# Editing a nanobody against a coil containing protein

The target is a coil containing protein, represented here by an 83-residue chain that may be just one domain of it.

Target sequence: MSNPSINPINHYQNQVKKVHEMVESVGFTLDEICTNEWENTYQILDGEEVIFSTKAITITSARPQIRAFVEGYKYRDKEAWKI

The binding site combines one face of a helix, which offers several greasy and aromatic side chains, with a nearby strand and loop rich in acidic residues. The binder is a 126-residue nanobody that reaches this surface with all three binding loops: CDR1, CDR2 and CDR3.

Starting nanobody: QVQLVESGGGLVQAGGSLRLSCAASGRPLFRFSVGWFRQAPGKEREIVGAILGYIDDTYYADSVRGRVTISRDYAQNTVYLQMNSLKPEDTAVYYCAAAKRNSRRIPTDPSAYDYWGQGTQVTVSS

Predicted starting complex, target first:
């Protein structure tokens, strides 16, 4: 039967929640800044320090950039403790 | 631009309940974190609680935790503050505010909020 979470607002919220969880999984915080009617600036913070920022983009375009940052961090973190 | 209008304030007996509304026009509130603040005479404006944009996680100040609930009605572009077990010390002007920056580390400082309503008076009698 139909999935009640497919409506446009719920779908958007699920996408946003997933990127928050992804960033938090490596110990950082994600902030979204409403930049215009459809786009946000997305920032990843370590404490108060902005360590990554997008331009004004949609969540759909932001997700792969955020994923690439998180995966790159995981790779560098693994390399760091090999010494 | 976002314009915010609070309503639902009034006089209520101690132990009673009251629901405040924050109706928005201009842009959808679901993109904004919405904070409820209050200011009693002679005191600084303090956060009561907040609801995050997009994901609807909530935060409540210790002084009201367990007695208030914040919810969002997407269709009416409105955020509610349900207050129960009201005490005389809850007497204040209540403001809703919206922030362009959404953070799970909820900002409690009023300066983090970009848009403000004009406030609604809540008076709790003994």
């Amino acid at each position: 039967m139909s999935n009640p979470s497919i409506n446009p607002i719920n779908h958007y919220q699920n996408q946003v929640k997933k990127v928050h969880e992804m960033v938090e999984s490596v110990g950082f915080t994600l902030d979204e800044i409403c930049t215009n009617e459809w786009e946000n600036t997305y920032q990843i913070l370590d404490g108060e320090e902005v360590i990554f920022s997008t331009k004004a983009i949609t969540i759909t375009s932001a997700r792969p950039q955020i994923r690439a940052f998180v995966e790159g961090y995981k790779y560098r973190d693994k390399e760091a403790w090999k010494i | 631009q976002v314009q915010l209008v609070e309503s639902g304030g009034g006089l209520v007996q101690a132990g009673g309940s009251l629901r405040l509304s924050c109706a928005a026009s201009g842009r959808p509130l679901f993109r904004f974190s919405v904070g409820w603040f209050r200011q009693a005479p002679g005191k600084e404006r303090e956060i009561v609680g907040a609801i995050l944009g997009y994901i609807d996680d909530t935060y409540y100040a210790d002084s009201v935790r367990g007695r208030v609930t914040i919810s969002r009605d997407y269709a009416q572009n409105t955020v509610y503050l349900q207050m129960n077990s009201l005490k005389p010390e809850d007497t204040a002007v209540y403001y809703c505010a919206a922030a362009k920056r959404n953070s799970r580390r909820i900002p409690t400082d009023p300066s983090a909020y970009d848009y403000w309503g004009q406030g609604t008076q809540v008076t709790v009698s003994s």

All structures here are computed, and every effect on binding is a judgment drawn from a prediction model's view of the interface, with nothing measured. Residues are numbered sequentially along each chain, without an antibody numbering scheme. Each variant is made from, and compared with, the best design so far, called the template.

## 1. R105P

R105P, in CDR3, gives a far poorer predicted binder. The original arginine forms a salt bridge with target E48 and a hydrogen bond to the backbone of target G47. Proline can supply neither and also constrains the loop, either of which could explain why the variant has no reliable placement on the target.

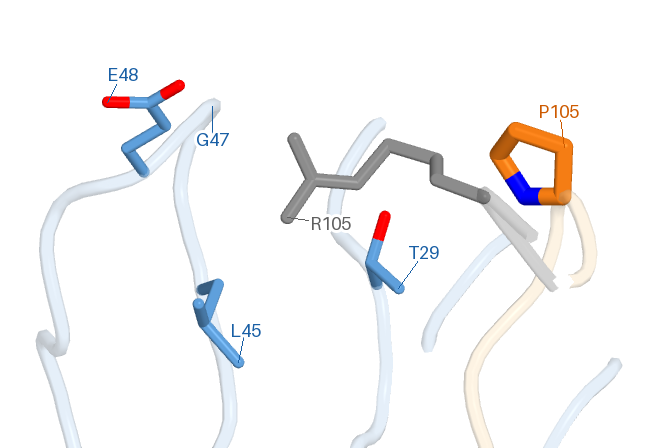
R105P, with the old side chain in gray, the new one in orange, and target T29, L45, G47 and E48 in blue. Throughout, dashed lines are the polar contacts of just the one model drawn; only those that persist from model to model count as bonds in the text.

## 2. R105M

With R105M, the modelled interaction gets much weaker. Methionine is long and flexible, yet the nanobody again lacks a convincing position. Proline's stiffness is therefore unlikely to be the whole story, which points toward the loss of arginine's charged, hydrogen-bonding tip.

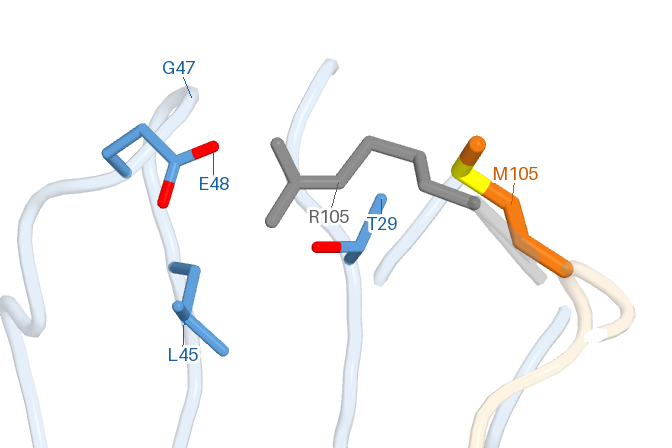
R105M beside target T29, L45, G47 and E48.

## 3. K100L/S103N/R105L

K100L/S103N/R105L changes three CDR3 positions, and the predicted effect is strongly negative. In the template, K100 lies against target C34 and pairs with its backbone, S103 hydrogen-bonds to target D31, and R105 reaches target E48. Removing two positive charges near an acidic surface may be costly, but the new complex is too uncertain to read, and no single edit can be blamed.

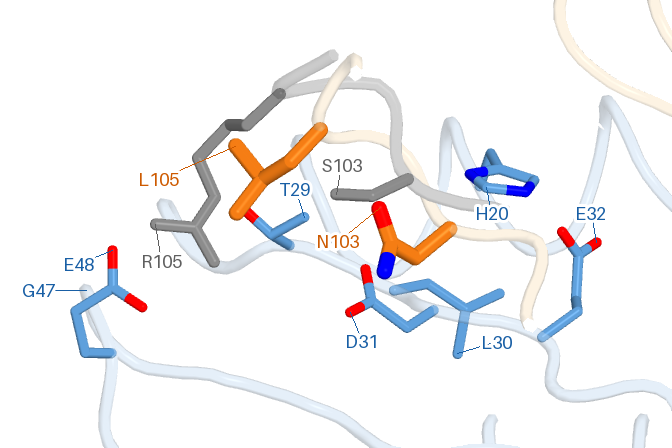
R105L and S103N overlaid on the template's pose, near target D31, E32, G47 and E48.

## 4. R105Q

R105Q makes the nanobody a much poorer predicted binder, with no dependable binding geometry. Glutamine can donate hydrogen bonds, but it is shorter than arginine and cannot form a salt bridge with target E48. Polarity alone appears insufficient.

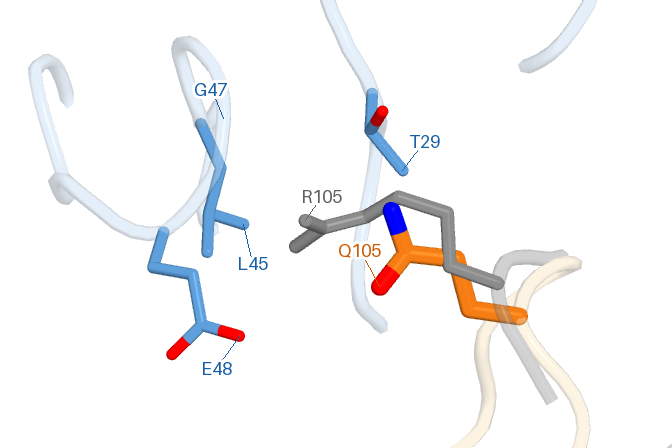
R105Q with target T29, L45, G47 and E48.

## 5. R101D

The predicted effect of R101D, in CDR3, is strongly negative. R101 rests on target D31 and I33, forming a salt bridge with the former and a hydrogen bond to target Q43. Aspartate shortens the side chain and reverses its charge. Repulsion from D31 is plausible, though no trustworthy pose emerges to show it.

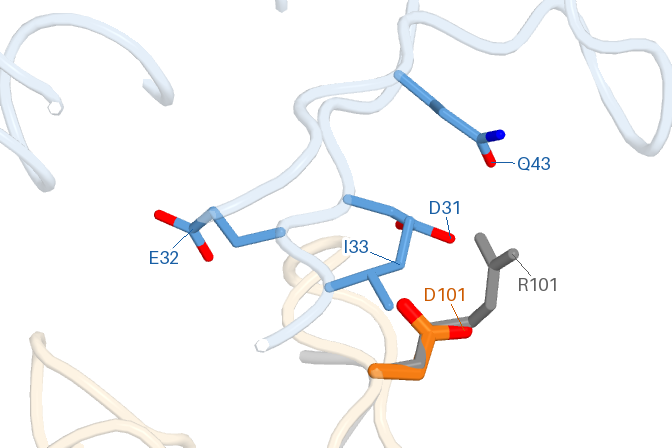
R101D overlaid on the template's pose, with target D31, E32, I33 and Q43.

## 6. R31M/Y54L/K100F

R31M/Y54L/K100F edits every CDR and greatly weakens the modelled interaction. The template's R31 hydrogen-bonds to target N40 and the backbone of N36, E37 and E39. Binder Y54 touches target Y12 and V16 and also bonds to N40, while K100 sits at target C34. None of the new side chains has a comparable polar tip, but without a clear pose their effects cannot be separated.

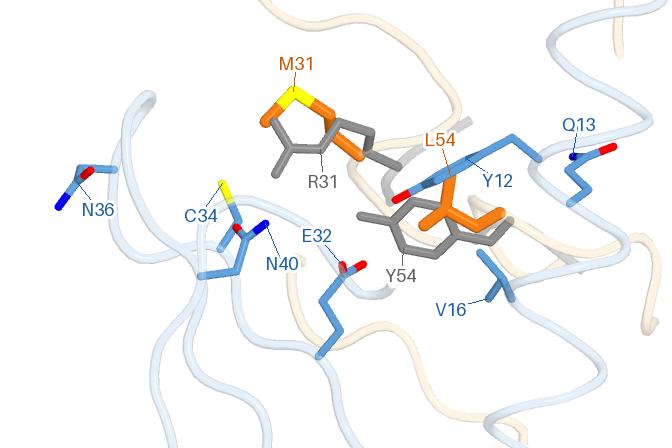
Y54L and R31M among target Y12, V16, C34, N36 and N40.

## 7. N102Q

N102Q, in CDR3, gives a better predicted binder and becomes the template. Glutamine keeps the amide and adds one carbon of reach, and the backbone hydrogen bond to target E32 persists.

The contacts shift elsewhere. Binder Y54 gives up target Y12 and N40 and picks up H20, framework Y74 settles against target Q13, and binder I55 leaves target V16. These trades offer no obvious explanation for the gain.

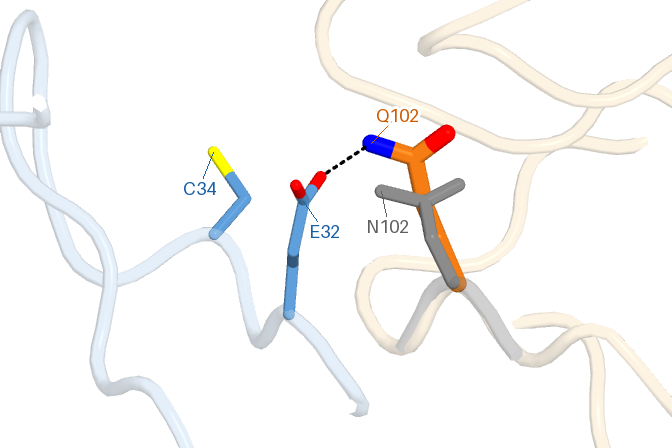
N102Q next to target E32 and C34.

## 8. R31K

R31K, in CDR1, weakens the modelled interaction. Arginine here touches target Y12, C34 and W38 while bonding to N40 and the loop backbone before it. Lysine keeps only the C34 contact, and binder F32 and Y74 lose their packing against target C34 and Q13, respectively. Since the charge is unchanged, arginine's flat tip, with its several hydrogen-bond donors, is probably what suits this loop.

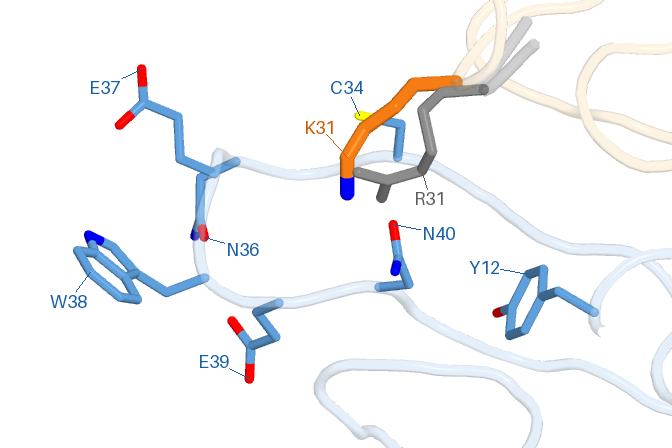
R31K with target Y12, C34 and the stretch from N36 to N40.

## 9. F32M

F32M, also in CDR1, has a negative predicted effect. Phenylalanine lies against target C34, whereas methionine finds no lasting partner. Binder R27 moves from target N36 to C34, S103 loses its bond to target D31, and Y74 stops packing against target Q13. The rigid ring may help organize this template's loops.

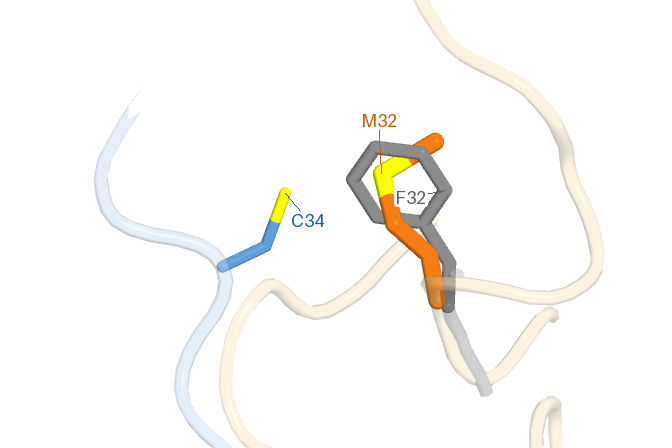
F32M beside target C34.

## 10. R101F

With R101F, the nanobody is a far poorer predicted binder and cannot be placed with confidence. A ring could in principle cover target I33, but it cannot replace the salt bridge to D31 or the hydrogen bond to Q43. Together with R101D, this suggests that the position needs arginine's polar chemistry as well as its bulk.

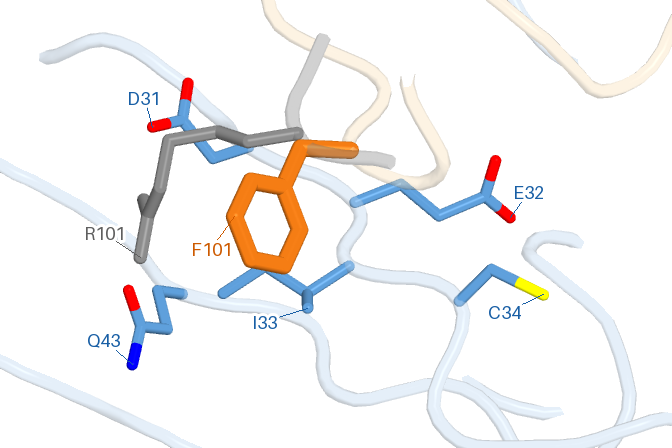
R101F near target D31, I33 and Q43.

## 11. Y54E

The modelled interaction gets weaker with Y54E, in CDR2. Tyrosine covers V16 and H20 on the target helix. Glutamate instead touches and hydrogen-bonds to target Y12, with a backbone bond to Q13, but sits close to the target's negatively charged E32. Repulsion and lost aromatic packing likely outweigh the new bonds, even though binder I55 regains target V16.

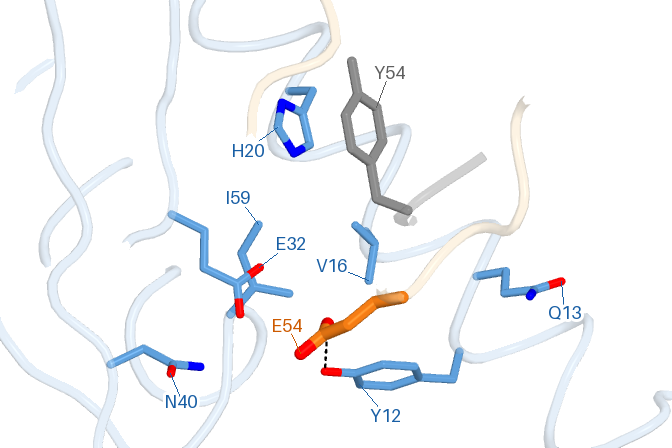
Y54E among target Y12, Q13, V16, H20 and E32.

## 12. R31M/K100F/R101Y

For R31M/K100F/R101Y, the predicted effect is strongly negative. Three positive side chains disappear, including those that bond to the target loop and to target D31, and no reliable complex results. This fits a preference for basic residues along the acidic surface, without revealing which loss matters most.

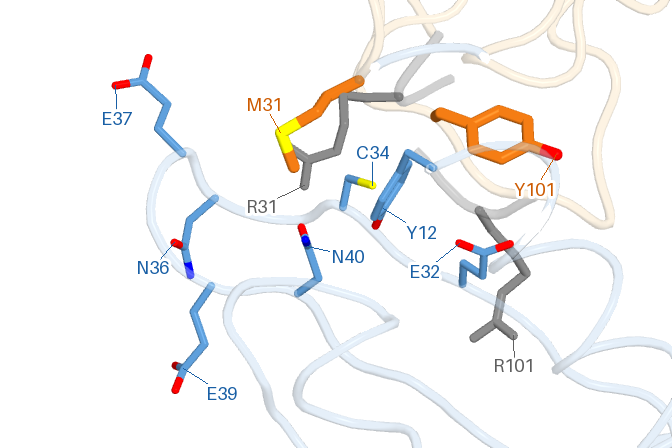
R31M and R101Y with target E32, C34, N36, E37, E39 and N40.

## 13. R105Y

R105Y yields a much poorer predicted binder. Tyrosine offers bulk and a hydroxyl without a charge, and leaves the binding geometry unresolved. In the current template, however, R105 only grazes target T29, G47 and E48, so direct contacts do not account for such a large drop.

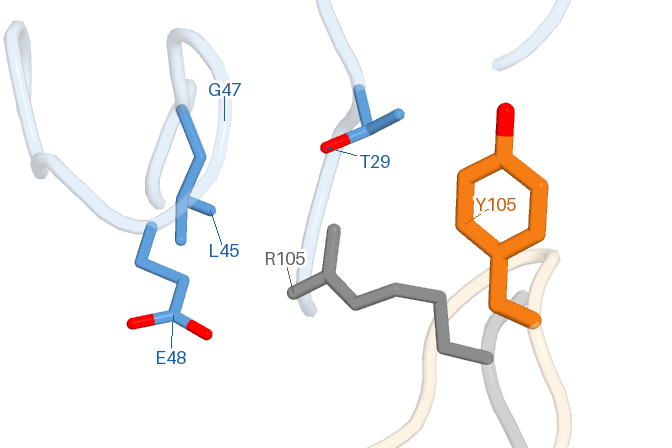
R105Y alongside target T29, L45, G47 and E48.

## 14. R105K

R105K makes the modelled interaction far weaker. Lysine preserves the positive charge that could attract target E48, yet it too gives no credible pose. Something particular to arginine, perhaps its reach or its forked tip, seems to matter despite its light contact.

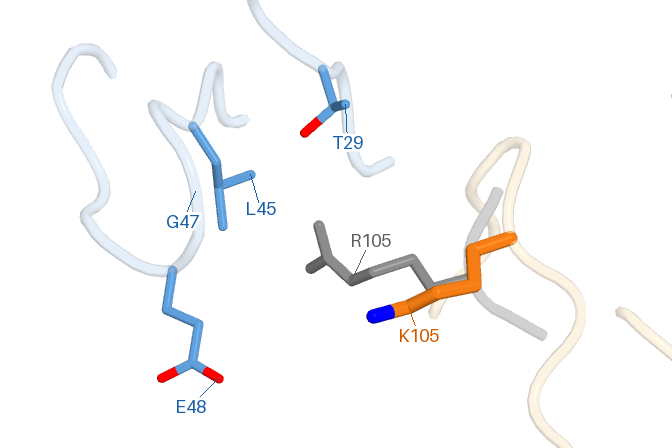
R105K near target T29, L45, G47 and E48.

## 15. F30Y

The predicted effect of F30Y, in CDR1, is positive, and the edit joins N102Q in the template. The ring still rests on target Y12 and now reaches I9 as well, while binder R31 loses touch with target W38. No hydrogen bond to the target appears for the added hydroxyl, so broader coverage of the helix is the likelier benefit.

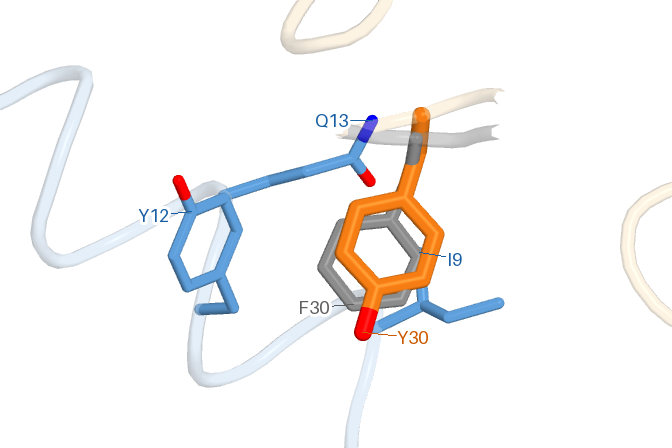
F30Y with target I9, Y12 and Q13.

## 16. R31T/I55Q/K100Q

R31T/I55Q/K100Q produces a far poorer predicted binder, whose position on the target is uncertain. In the template, I55 only brushes target Q13 and K100 pairs with target C34 through its backbone. R31, with its hydrogen bonds to the target loop, has the most contacts to lose, but this combination does not isolate it.

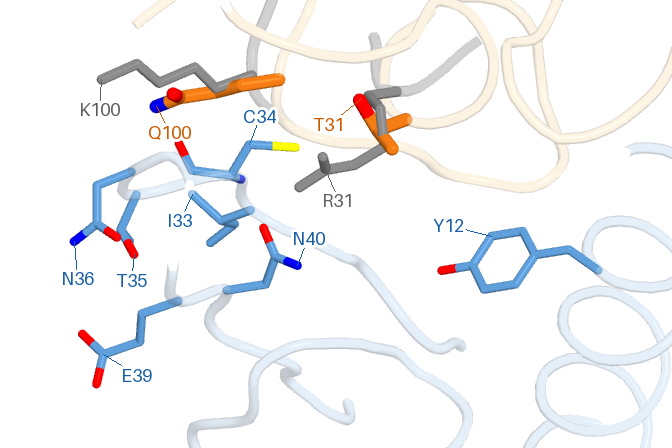
R31T and K100Q among target Y12, I33, C34, N36 and N40.

## 17. R31T

On its own, R31T greatly weakens the modelled interaction. Threonine appears too short to reach target N36, E37, E39 and N40, and merely skims Y12. Binder R27 and K100 gain packing against target C34 and Q102 adds a bond to target E32, while S103 lets go of target D31. Those adjustments apparently cannot make up for the missing hydrogen bonds to the loop.

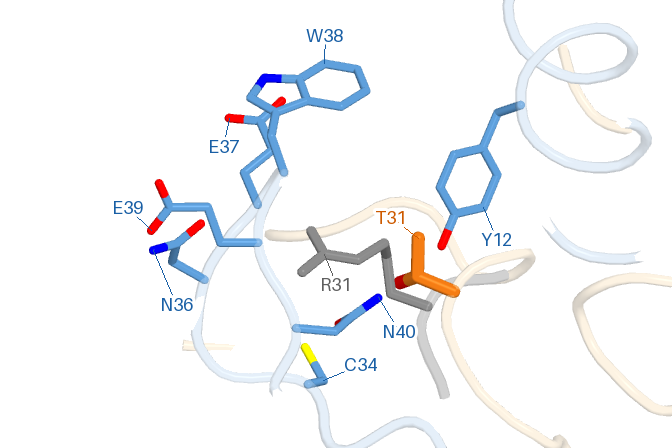
R31T with target Y12, C34 and the stretch from N36 to N40.

## 18. R31T/F32I/K100Q

R31T/F32I/K100Q gives a better predicted binder, and all three edits enter the template. T31 now leans on target Y12, while I32 lacks the contact phenylalanine made with target C34. Q100 keeps the backbone pairing with C34, adds another hydrogen bond to that backbone, and lies against target I33 and C34.

The unedited binder R27 also changes roles. It contacts target C34 and bonds to N40 and the E39 backbone, taking over part of R31's former job. Binder Y54 and S103 lose their bonds to target Q13 and D31, respectively.

This handover between arginines may explain why threonine is now tolerated. F32I could help make room for it, since the earlier variant with R31T and K100Q kept phenylalanine. That variant also carried I55Q, however, so the credit stays with the combination.

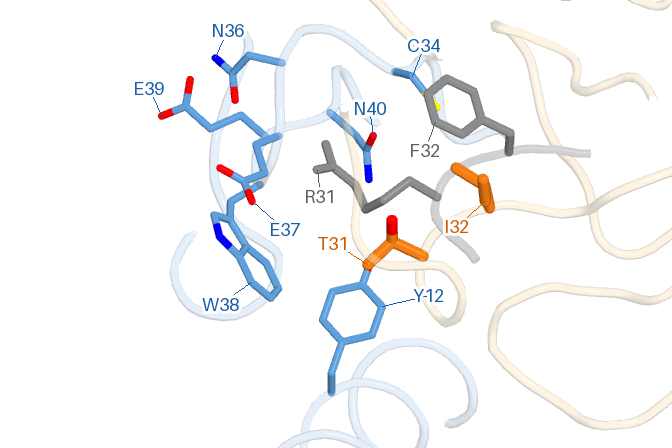
R31T and F32I near target Y12, C34, N36, E39 and N40.

## 19. G26M

G26M, in CDR1, has a negative predicted effect, so the template keeps glycine. Both residues make only glancing contact with target E37, which leaves the result unexplained. One possibility is that glycine's flexibility helps position the neighboring R27.

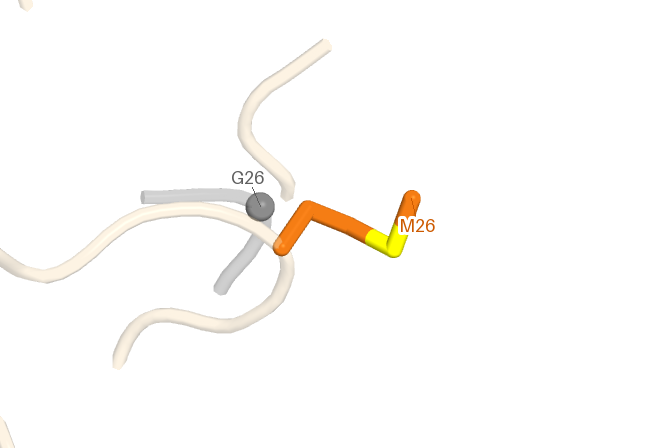
G26M, with no target residue close enough to be drawn.

## What the target wants from a binder

The best design is variant 18, carrying F30Y/R31T/F32I/K100Q/N102Q. It is a far better predicted binder than the starting nanobody, although confidence in its modelled interface is moderate.

Final nanobody: QVQLVESGGGLVQAGGSLRLSCAASGRPLYTISVGWFRQAPGKEREIVGAILGYIDDTYYADSVRGRVTISRDYAQNTVYLQMNSLKPEDTAVYYCAAAQRQSRRIPTDPSAYDYWGQGTQVTVSS

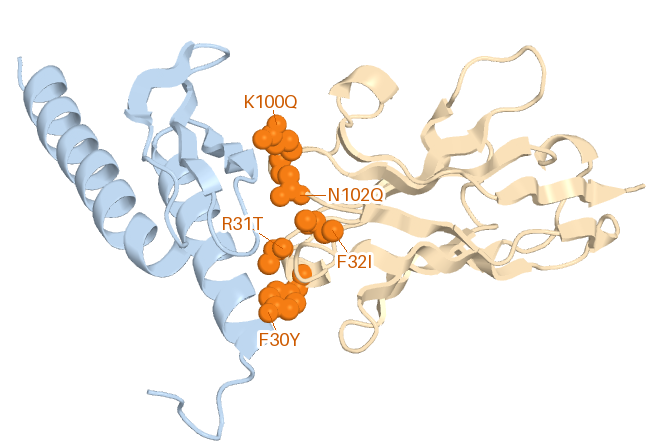
The final complex, with the target in pale blue, the binder in pale orange, and side chains that differ from the start as orange spheres.

Along the target's acidic strand, the predictions favor backbone pairing supported by arginines. Binder Q100 and Q102 pair with target C34 and E32, while R101 forms a salt bridge with target D31. Binder R104, never edited, makes another with E24 on the target helix. Arginine is also strongly preferred at binder position 105, though its contacts do not show why.

On the helix, the predictions favor aromatic coverage. Binder Y30 spans target I9, Y12 and Q13 and reaches W38 in the loop, Y54 covers target Q13, V16, K17 and H20, and framework Y74 meets target I9 and Q13.

At the target loop, they favor an arginine that can hydrogen-bond to the backbone and to N40. Binder R31 does this at first, and R27 does so once T31, I32 and Q100 are present together.

The predictions argue against replacing binder R101 or R105, placing acidic side chains near target D31 or E32, introducing methionine at binder position 26 or 32, and removing R31 with nothing to take over its hydrogen bonds.